User: How does a binder cover exposed leucines and phenylalanines when charges of both signs surround them? That is the problem at this site on PTS sugar transporter subunit IIA from Bacillota.

Target: MVGIVIISHGKLATNIMSTIKLFTKDVENVKTLDLTQDLGPEEFMQNLKTAVDEVNTGQGVLVMADLFGGTPANSAWKIISSSQDICCITGVNLGMVLEVLFQRKENKKLSKLLKLAKEAGTNSIKVLEPIESN

Starting 74-residue minibinder: NIEEEVKEEVKELLKKGNLTVAELVIIFFYKFYEKKAKEGGGEGKTNEEIIEEVKDEIEIVKDVIIKEVEEARQ

In silico complex, binder last:
Amino acid sequence: MVGIVIISHGKLATNIMSTIKLFTKDVENVKTLDLTQDLGPEEFMQNLKTAVDEVNTGQGVLVMADLFGGTPANSAWKIISSSQDICCITGVNLGMVLEVLFQRKENKKLSKLLKLAKEAGTNSIKVLEPIESN
Amino acid sequence: NIEEEVKEEVKELLKKGNLTVAELVIIFFYKFYEKKAKEGGGEGKTNEEIIEEVKDEIEIVKDVIIKEVEEARQ
């Protein structure tokens, strides 16, 4: 089972998982890291390395970050540049996380889950047109 | 049988659009919740109790949903 680490500025990662738990009980091998004002980049990096190791079952880890260019994503970028078992995607949303959680149960490998995450995250963004009423 | 009803409805939904597993799970979560809220409200169940029952039903059908999406994308 591919491990998951969700990382964010502030408590977004924690609240994403709190919301996910409304829809499913299957949340094992998932860690969240919140970058709070009392954490420096070096301590966040160490916490990220620890979280990655804790969720890695030998089938790789998908890191899901809030914003491209921020400390969470940049820390993950440095880690994935020195490891082939770790991938990172940014722009995390509920659709992305739900899709990955359901799909990883089917023994999907890391590269496949990364593709599914991007597709689901993008697809979850819809403009709702008005319902016609006559 | 809930699994067969979900299977057939997933097939019909996938004819109408490109839906993900997550989107289908949320659609069925809403359908199960709406049905149970109508039934359970008369029995004095809390909204939290109804949500827990819906989560249990979703666990039963999620593998069917995953399988149908995977087959449709072949």
């Amino acid at each position: 089972m591919v491990g998951i680490v969700i990382i964010s500025h502030g408590k977004l990662a924690t609240n994403i998982m709190s919301t996910i738990k409304l829809f499913t009980k299957d949340v094992e091998n998932v860690k969240t890291l919140d970058l709070t004002q009392d954490l420096g980049p070096e301590e966040f990096m160490q916490n990220l390395k620890t979280a990655v190791d804790e969720v890695n079952t030998g089938q790789g880890v998908l890191v899901m970050a809030d914003l491209f260019g921020g400390t969470p994503a940049n820390s993950a970028w440095k880690i994935i540049s020195s490891s082939q078992d770790i991938c990172c995607i940014t722009g995390v949303n509920l659709g992305m996380v739900l899709e990955v959680l359901f799909q990883r149960k089917e023994n999907k490998k890391l590269s496949k889950l990364l593709k599914l995450a991007k597709e689901a995250g993008t697809n979850s963004i819809k403009v709702l047109e008005p319902i016609e009423s006559n | 049988n809930i699994e067969e009803e979900v299977k057939e409805e997933v097939k019909e939904l996938l004819k109408k659009g490109n839906l993900t597993v997550a989107e289908l799970v949320i659609i069925f979560f809403y359908k199960f919740y709406e049905k149970k809220a109508k039934e359970g409200g008369g029995e004095g169940k809390t909204n939290e109790e109804i949500i827990e029952e819906v989560k249990d039903e979703i666990e039963i059908v999620k593998d069917v949903i995953i399988k149908e999406v995977e087959e449709a994308r072949q």

Model: The starting design lays its second and third helices across that surface. All structures and binding outcomes here come from computation, not experiment. Each variant edits the parent, meaning the best binder so far.

User: What happens with p.Asn18Arg/p.Ile26Glu/p.Glu59Asn?

Model: Predicted binding is reduced, with no reliable pose. In the parent, loop residue Asn18 grazes target Asn123, Ile26 rests on target Phe23 and Leu98, and Glu59 lies near target Asp26. Burying a charge at 26 may be costly, but the edits are not separated.

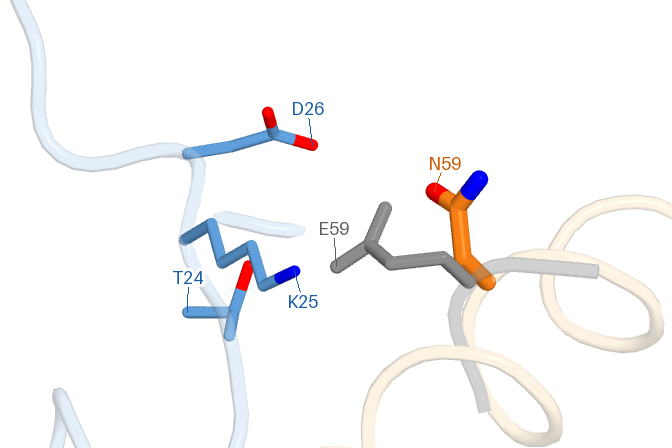
The p.Glu59Asn edit, old side chain gray and new orange, with target Thr24, Lys25 and Asp26 in blue. These views use one predicted model apiece and draw its polar contacts as dashes; the text goes by what most predictions agree on, which may be fewer bonds.

User: And p.Glu52Trp/p.Lys55Glu, in helix 3?

Model: The calculation disfavors it. Trp52 leans on target Lys25, which Glu52 only brushed. However, Glu55 loses the lysine's hydrogen bond to the target Lys21 backbone and its contact with target Leu22, while binder Lys62 leaves target Phe102. Those losses plausibly outweigh the gain.

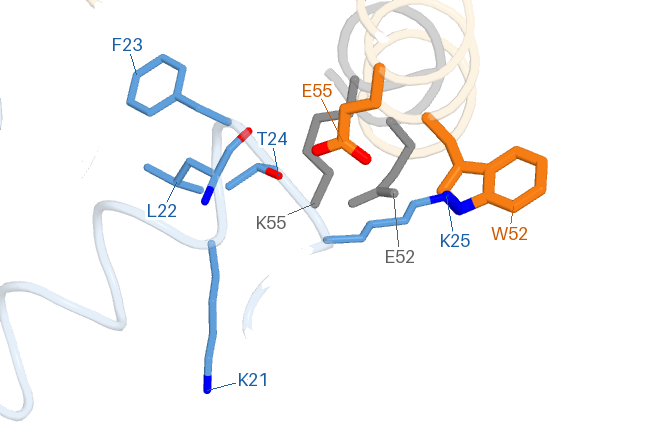
The p.Glu52Trp/p.Lys55Glu edits beside target Lys21 through Lys25.

User: What about p.Ile26Met, in helix 2?

Model: Predicted binding is essentially unchanged, so the parent stays. Methionine covers target Phe23 and Leu98 as isoleucine does, suggesting some freedom in hydrophobic shape here.

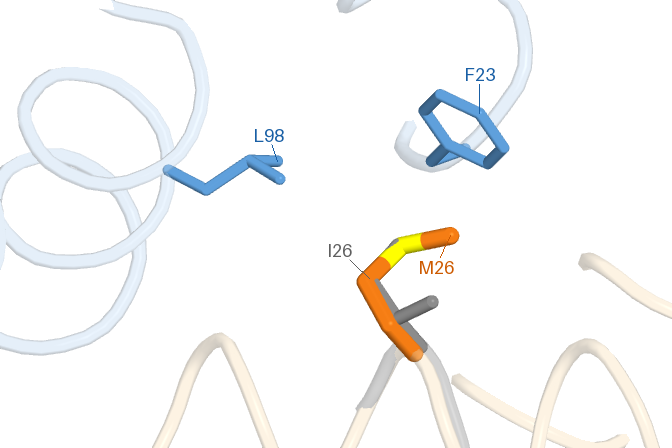
The p.Ile26Met edit with target Phe23 and Leu98.

User: How does p.Ile66Asn fare?

Model: It is strongly disfavored by the calculation. Binder Ile66 lies against target Glu106, whereas the variant cannot be placed confidently. Even glutamate has a nonpolar stem, which isoleucine may cover better. Asparagine could also weaken helix 3.

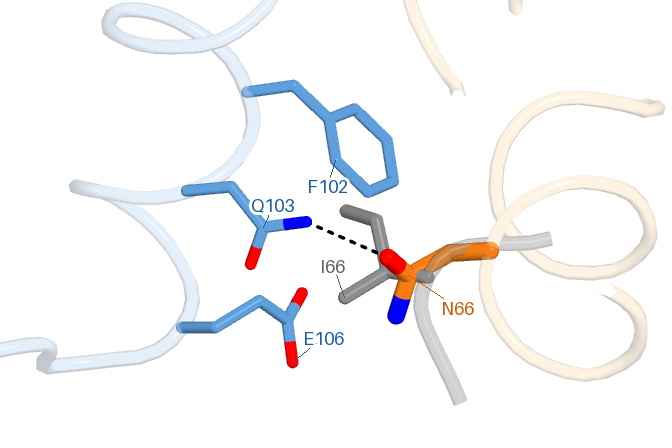
The p.Ile66Asn edit with target Phe102, Gln103 and Glu106.

User: And p.Asn18Val/p.Phe29Leu?

Model: Predicted binding is reduced, and the pose is uncertain. The parent's Asn18 hardly reaches the target, while its Phe29 meets target Phe23. Losing that aromatic pairing is a plausible cause, though the loop edit could contribute.

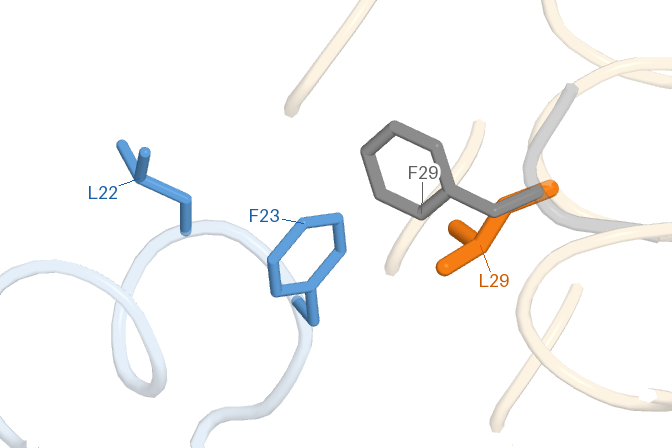
The p.Phe29Leu edit beside target Leu22 and Phe23.

User: What does p.Ala22Glu/p.Glu23Lys do?

Model: It sharply reduces predicted binding, leaving no dependable pose. Binder Ala22 nestles against target Leu98 and Glu99, and binder Glu23 forms a salt bridge with target Lys126. The edits would put acid beside acid and base beside base, so either could be responsible.

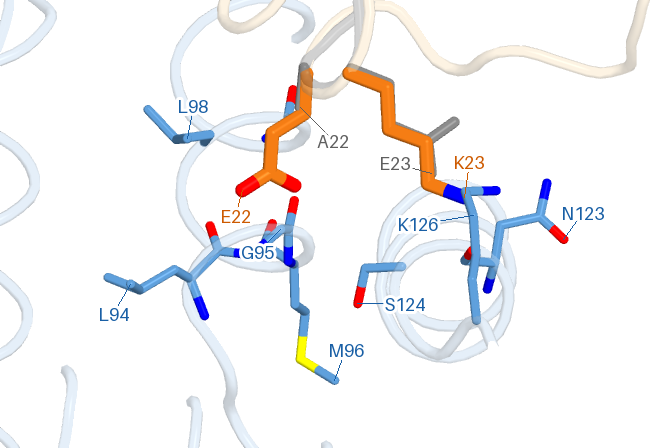
The p.Ala22Glu/p.Glu23Lys variant laid onto the parent's pose, near target Leu98, Glu99 and Lys126.

User: And p.Ala22Gly/p.Arg73Leu?

Model: The calculation strongly disfavors the pair and finds no convincing placement. Glycine removes the methyl group facing target Leu98 and Glu99 and may loosen helix 2. Leucine cannot replace binder Arg73's salt bridge to target Glu119. Their separate costs are unknown.

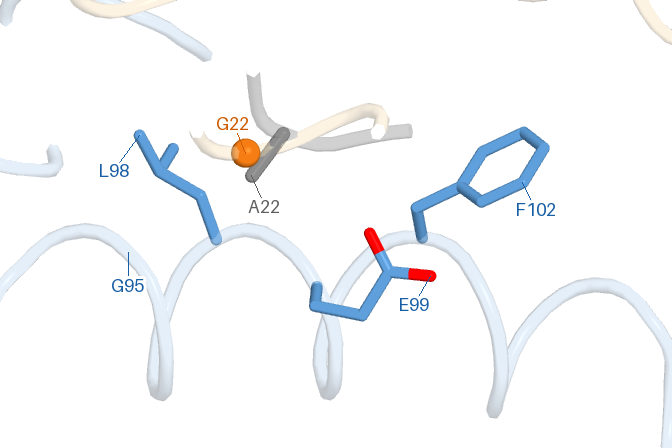
The p.Ala22Gly edit with target Gly95, Leu98, Glu99 and Phe102.

User: What about p.Val21Met/p.Phe29Trp/p.Ile51Phe?

Model: Predicted binding is reduced. Met21 keeps valine's backbone hydrogen bond to target Glu99 and contact with target Phe102, and adds target Gln103. Trp29 still meets target Phe23, and Phe51 rests on target Leu22, which isoleucine only grazed. These contacts do not explain the decline.

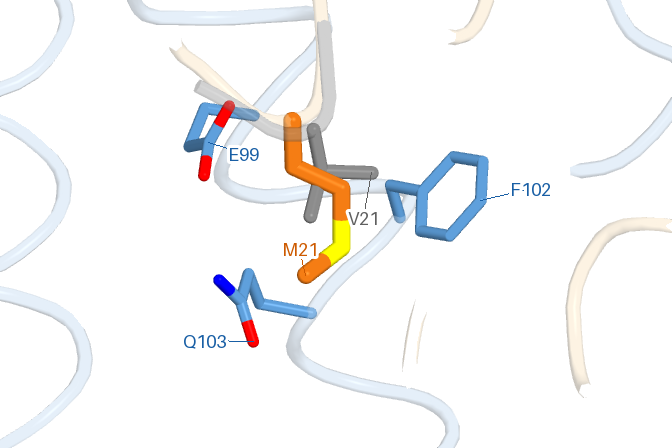
The p.Val21Met edit with target Glu99, Phe102 and Gln103.

User: How does p.Val25Pro fare?

Model: It is heavily disfavored by the calculation. Binder Val25 touches target Phe102, but the variant has no trustworthy pose. Proline lacks a backbone amide hydrogen and probably distorts helix 2.

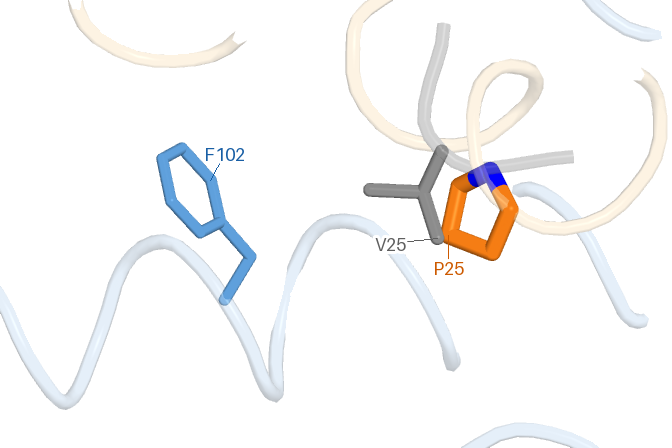
The p.Val25Pro edit beside target Phe102.

User: And p.Val21Asn?

Model: Predicted binding is greatly reduced, and placement becomes uncertain. Binder Val21's hydrogen bond to target Glu99 uses the backbone, which asparagine also has. The cost therefore seems to come from putting a polar side chain where valine meets target Phe102.

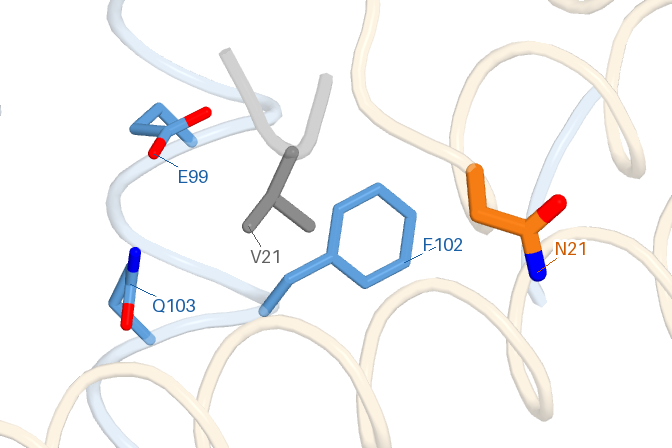
The p.Val21Asn variant laid onto the parent's pose, near target Glu99, Phe102 and Gln103.

User: What does p.Glu23Arg do?

Model: The calculation strongly disfavors it, with no settled pose. Reversing this charge would turn the salt bridge with target Lys126 into repulsion, and here no second edit shares the blame.

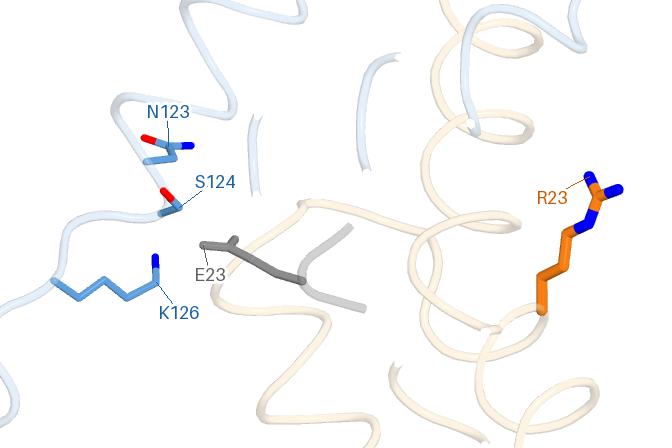
The p.Glu23Arg variant laid onto the parent's pose, near target Asn123, Ser124 and Lys126.

User: And p.Glu23Asp/p.Glu52Ser/p.Glu59Asp?

Model: Predicted binding is improved, and this becomes the parent. Asp23 keeps the bridge to target Lys126, Ser52 turns a glancing contact with target Lys25 into a hydrogen bond, and Asp59 remains near the like charge of target Asp26. Binder Ala22 gains target Gly95, and binder Ile58 replaces Val21 against target Phe102. Shorter side chains may let the helices settle differently, but no single edit can take credit.

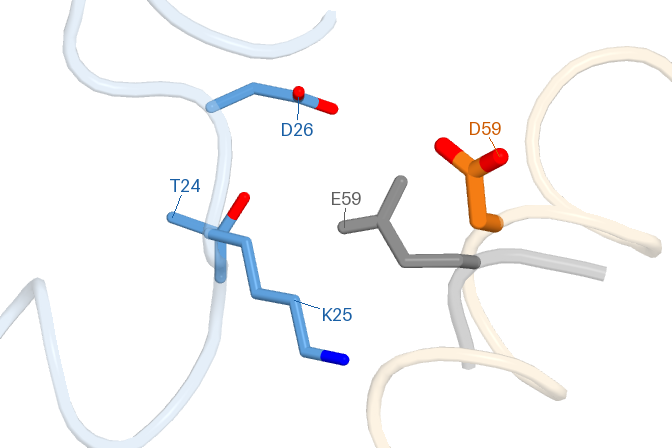
The p.Glu59Asp edit with target Thr24, Lys25 and Asp26.

User: What about p.Phe29Met?

Model: It is disfavored by the calculation. Methionine still reaches target Phe23, but binder Ala22 and Ile58 lose their new contacts, and Val21 returns to target Phe102. A rigid phenyl ring may seat the helix better than a flexible chain.

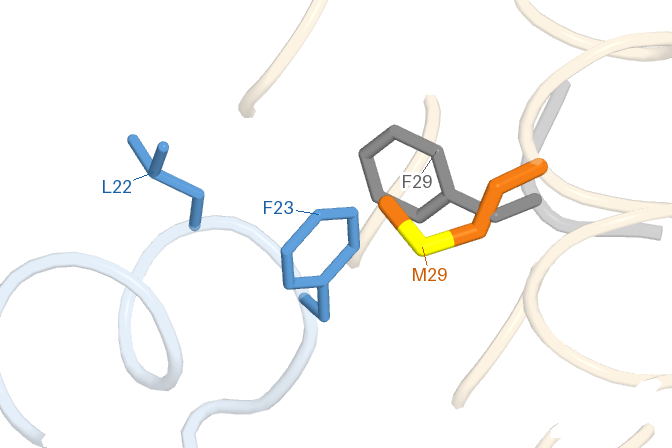
The p.Phe29Met edit beside target Leu22 and Phe23.

User: And p.Val21Ser/p.Ile51Val/p.Ile66Phe?

Model: Predicted binding is sharply reduced. Ser21 trades packing against target Glu99 for another hydrogen bond to it, Val51 still only skims target Leu22, and Phe66 stays against target Glu106. Binder Ile58 leaves target Phe102. Polarity at 21 would echo the asparagine result, although bulk at 66 could also matter.

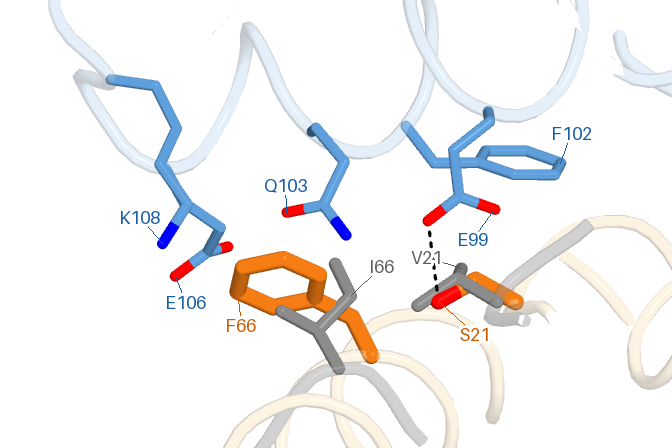
The p.Val21Ser/p.Ile66Phe edits with target Glu99, Phe102 and Glu106.

User: How does p.Lys62Arg fare?

Model: The calculation favors it, and it is carried forward. Arginine preserves the salt bridge to target Asp26 and the contact with target Phe102, and also lies against target Lys105. Its broad, flat guanidinium group may add enough packing to offset that neighboring positive charge.

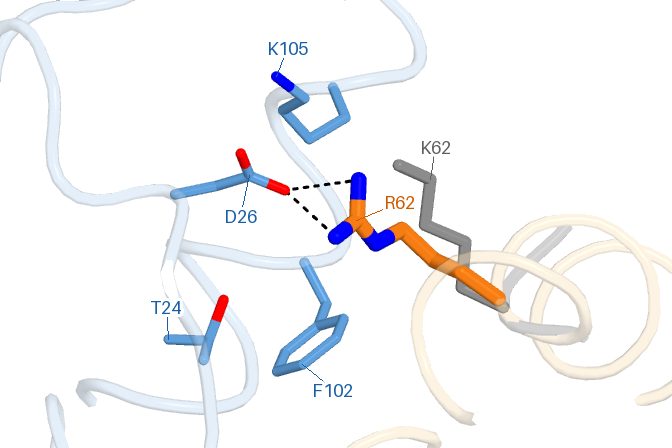
The p.Lys62Arg edit with target Asp26, Phe102 and Lys105.

User: What does p.Asp23Gln do?

Model: It reduces predicted binding. A hydrogen bond to the target Asn123 backbone replaces the bridge to target Lys126. Binder Ala22, Tyr30 and Ile58 also lose contact with target Gly95, Phe23 and Phe102, respectively. Together with the charge reversals, this suggests that position 23 needs an acid.

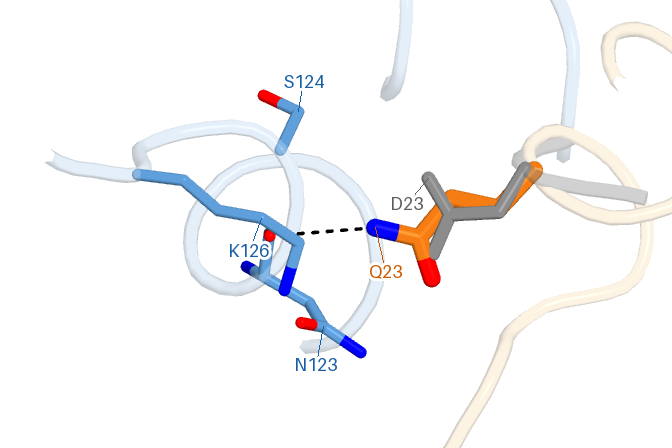
The p.Asp23Gln edit with target Asn123, Ser124 and Lys126.

User: And p.Lys55Gln?

Model: Predicted binding is improved, making this the parent. Glutamine keeps the hydrogen bond to the target Lys21 backbone and exchanges packing on target Leu22 for a bond to its backbone, while still lying along target Phe23, Thr24 and Lys25. A neutral amide can donate hydrogen bonds, unlike the glutamate tried earlier, without bringing positive charge near the target's lysines. That may explain the preference.

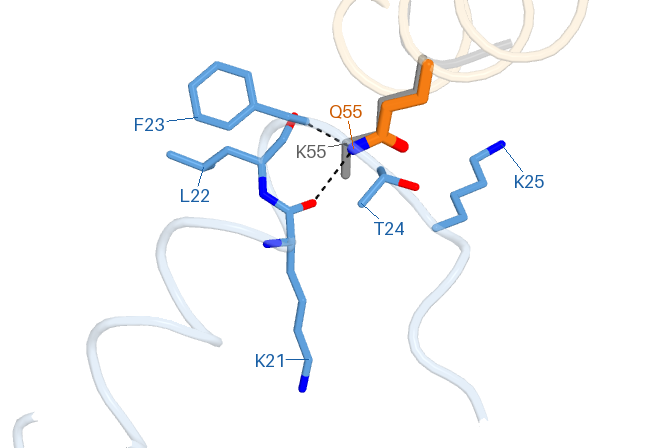
The p.Lys55Gln edit beside target Lys21 through Lys25.

User: What about p.Val25Met/p.Asp63Gly?

Model: The pair is favored by the calculation, and both edits are kept. Met25 takes over valine's contact with target Phe102, though binder Ile58 loses that ring. Gly63 removes a negative charge near target Glu106 and scarcely touches it. Better ring coverage, less repulsion or both could account for the gain.

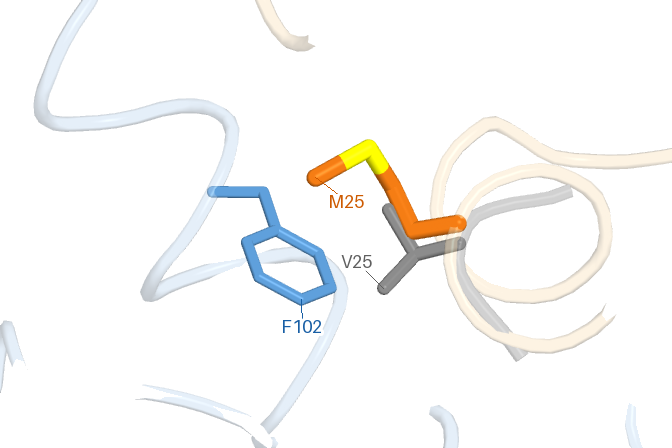
The p.Val25Met edit beside target Phe102.

User: And p.Val21Met/p.Ala22Trp/p.Ile51Phe?

Model: Predicted binding is greatly reduced, with no credible pose. The parent's Val21 and Ala22 both bond to target Glu99 through their backbones, while Ile51 grazes target Leu22. Met21 and Phe51 allowed a pose earlier, so suspicion falls on tryptophan crowding alanine's niche by target Leu98, though that edit is not isolated.

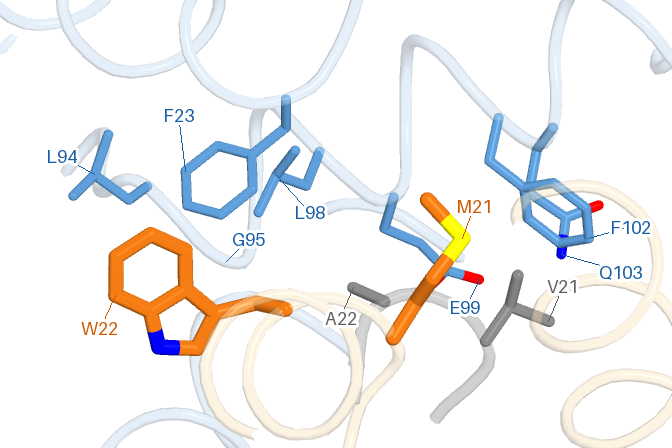
The p.Val21Met/p.Ala22Trp edits with target Leu98, Glu99 and Phe102.

User: Which design comes out best overall?

Model: The one carrying p.Glu23Asp/p.Val25Met/p.Glu52Ser/p.Lys55Gln/p.Glu59Asp/p.Lys62Arg/p.Asp63Gly. Its predicted binding is greatly improved over the start, and its interface is modelled with confidence.

Its sequence: NIEEEVKEEVKELLKKGNLTVADLMIIFFYKFYEKKAKEGGGEGKTNEEIISEVQDEIDIVRGVIIKEVEEARQ

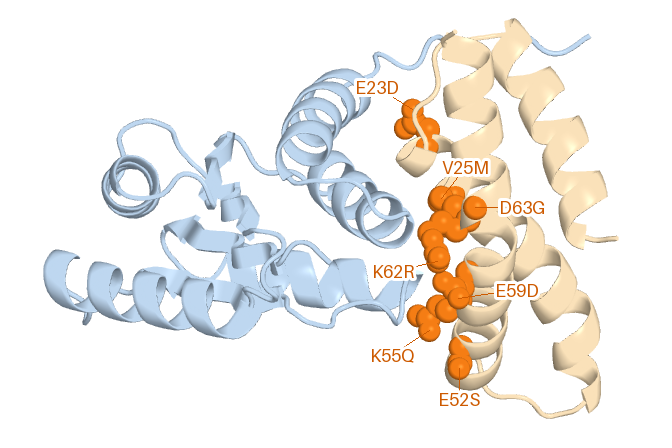
The final complex, target pale blue and binder pale orange, with side chains that differ from the start as orange spheres.

User: So what does this target want from a binder?

Model: The predictions favor a nonpolar face on helix 2: valine at 21 and a small alanine at 22, their backbones bonded to target Glu99; methionine at 25 against target Phe102; isoleucine or methionine at 26 over target Phe23 and Leu98; and phenylalanine at 29 beside target Phe23.

Around that face, they favor matched polar partners: an acid at 23 for target Lys126, glutamine at 55 for the target backbone, and arginine at 62 for target Asp26 and Glu106. Binder Ser52 and Asp56 engage target Lys25, Ile66 covers target Gln103 and Glu106, and binder Glu70 and Arg73 pair with target Lys108 and Glu119.

They argue against polar side chains at 21, asparagine at 66, proline at 25 and losing the negative charge at 23. Less directly, combined edits warn against replacing alanine at 22 or putting an acid at 26 or 55.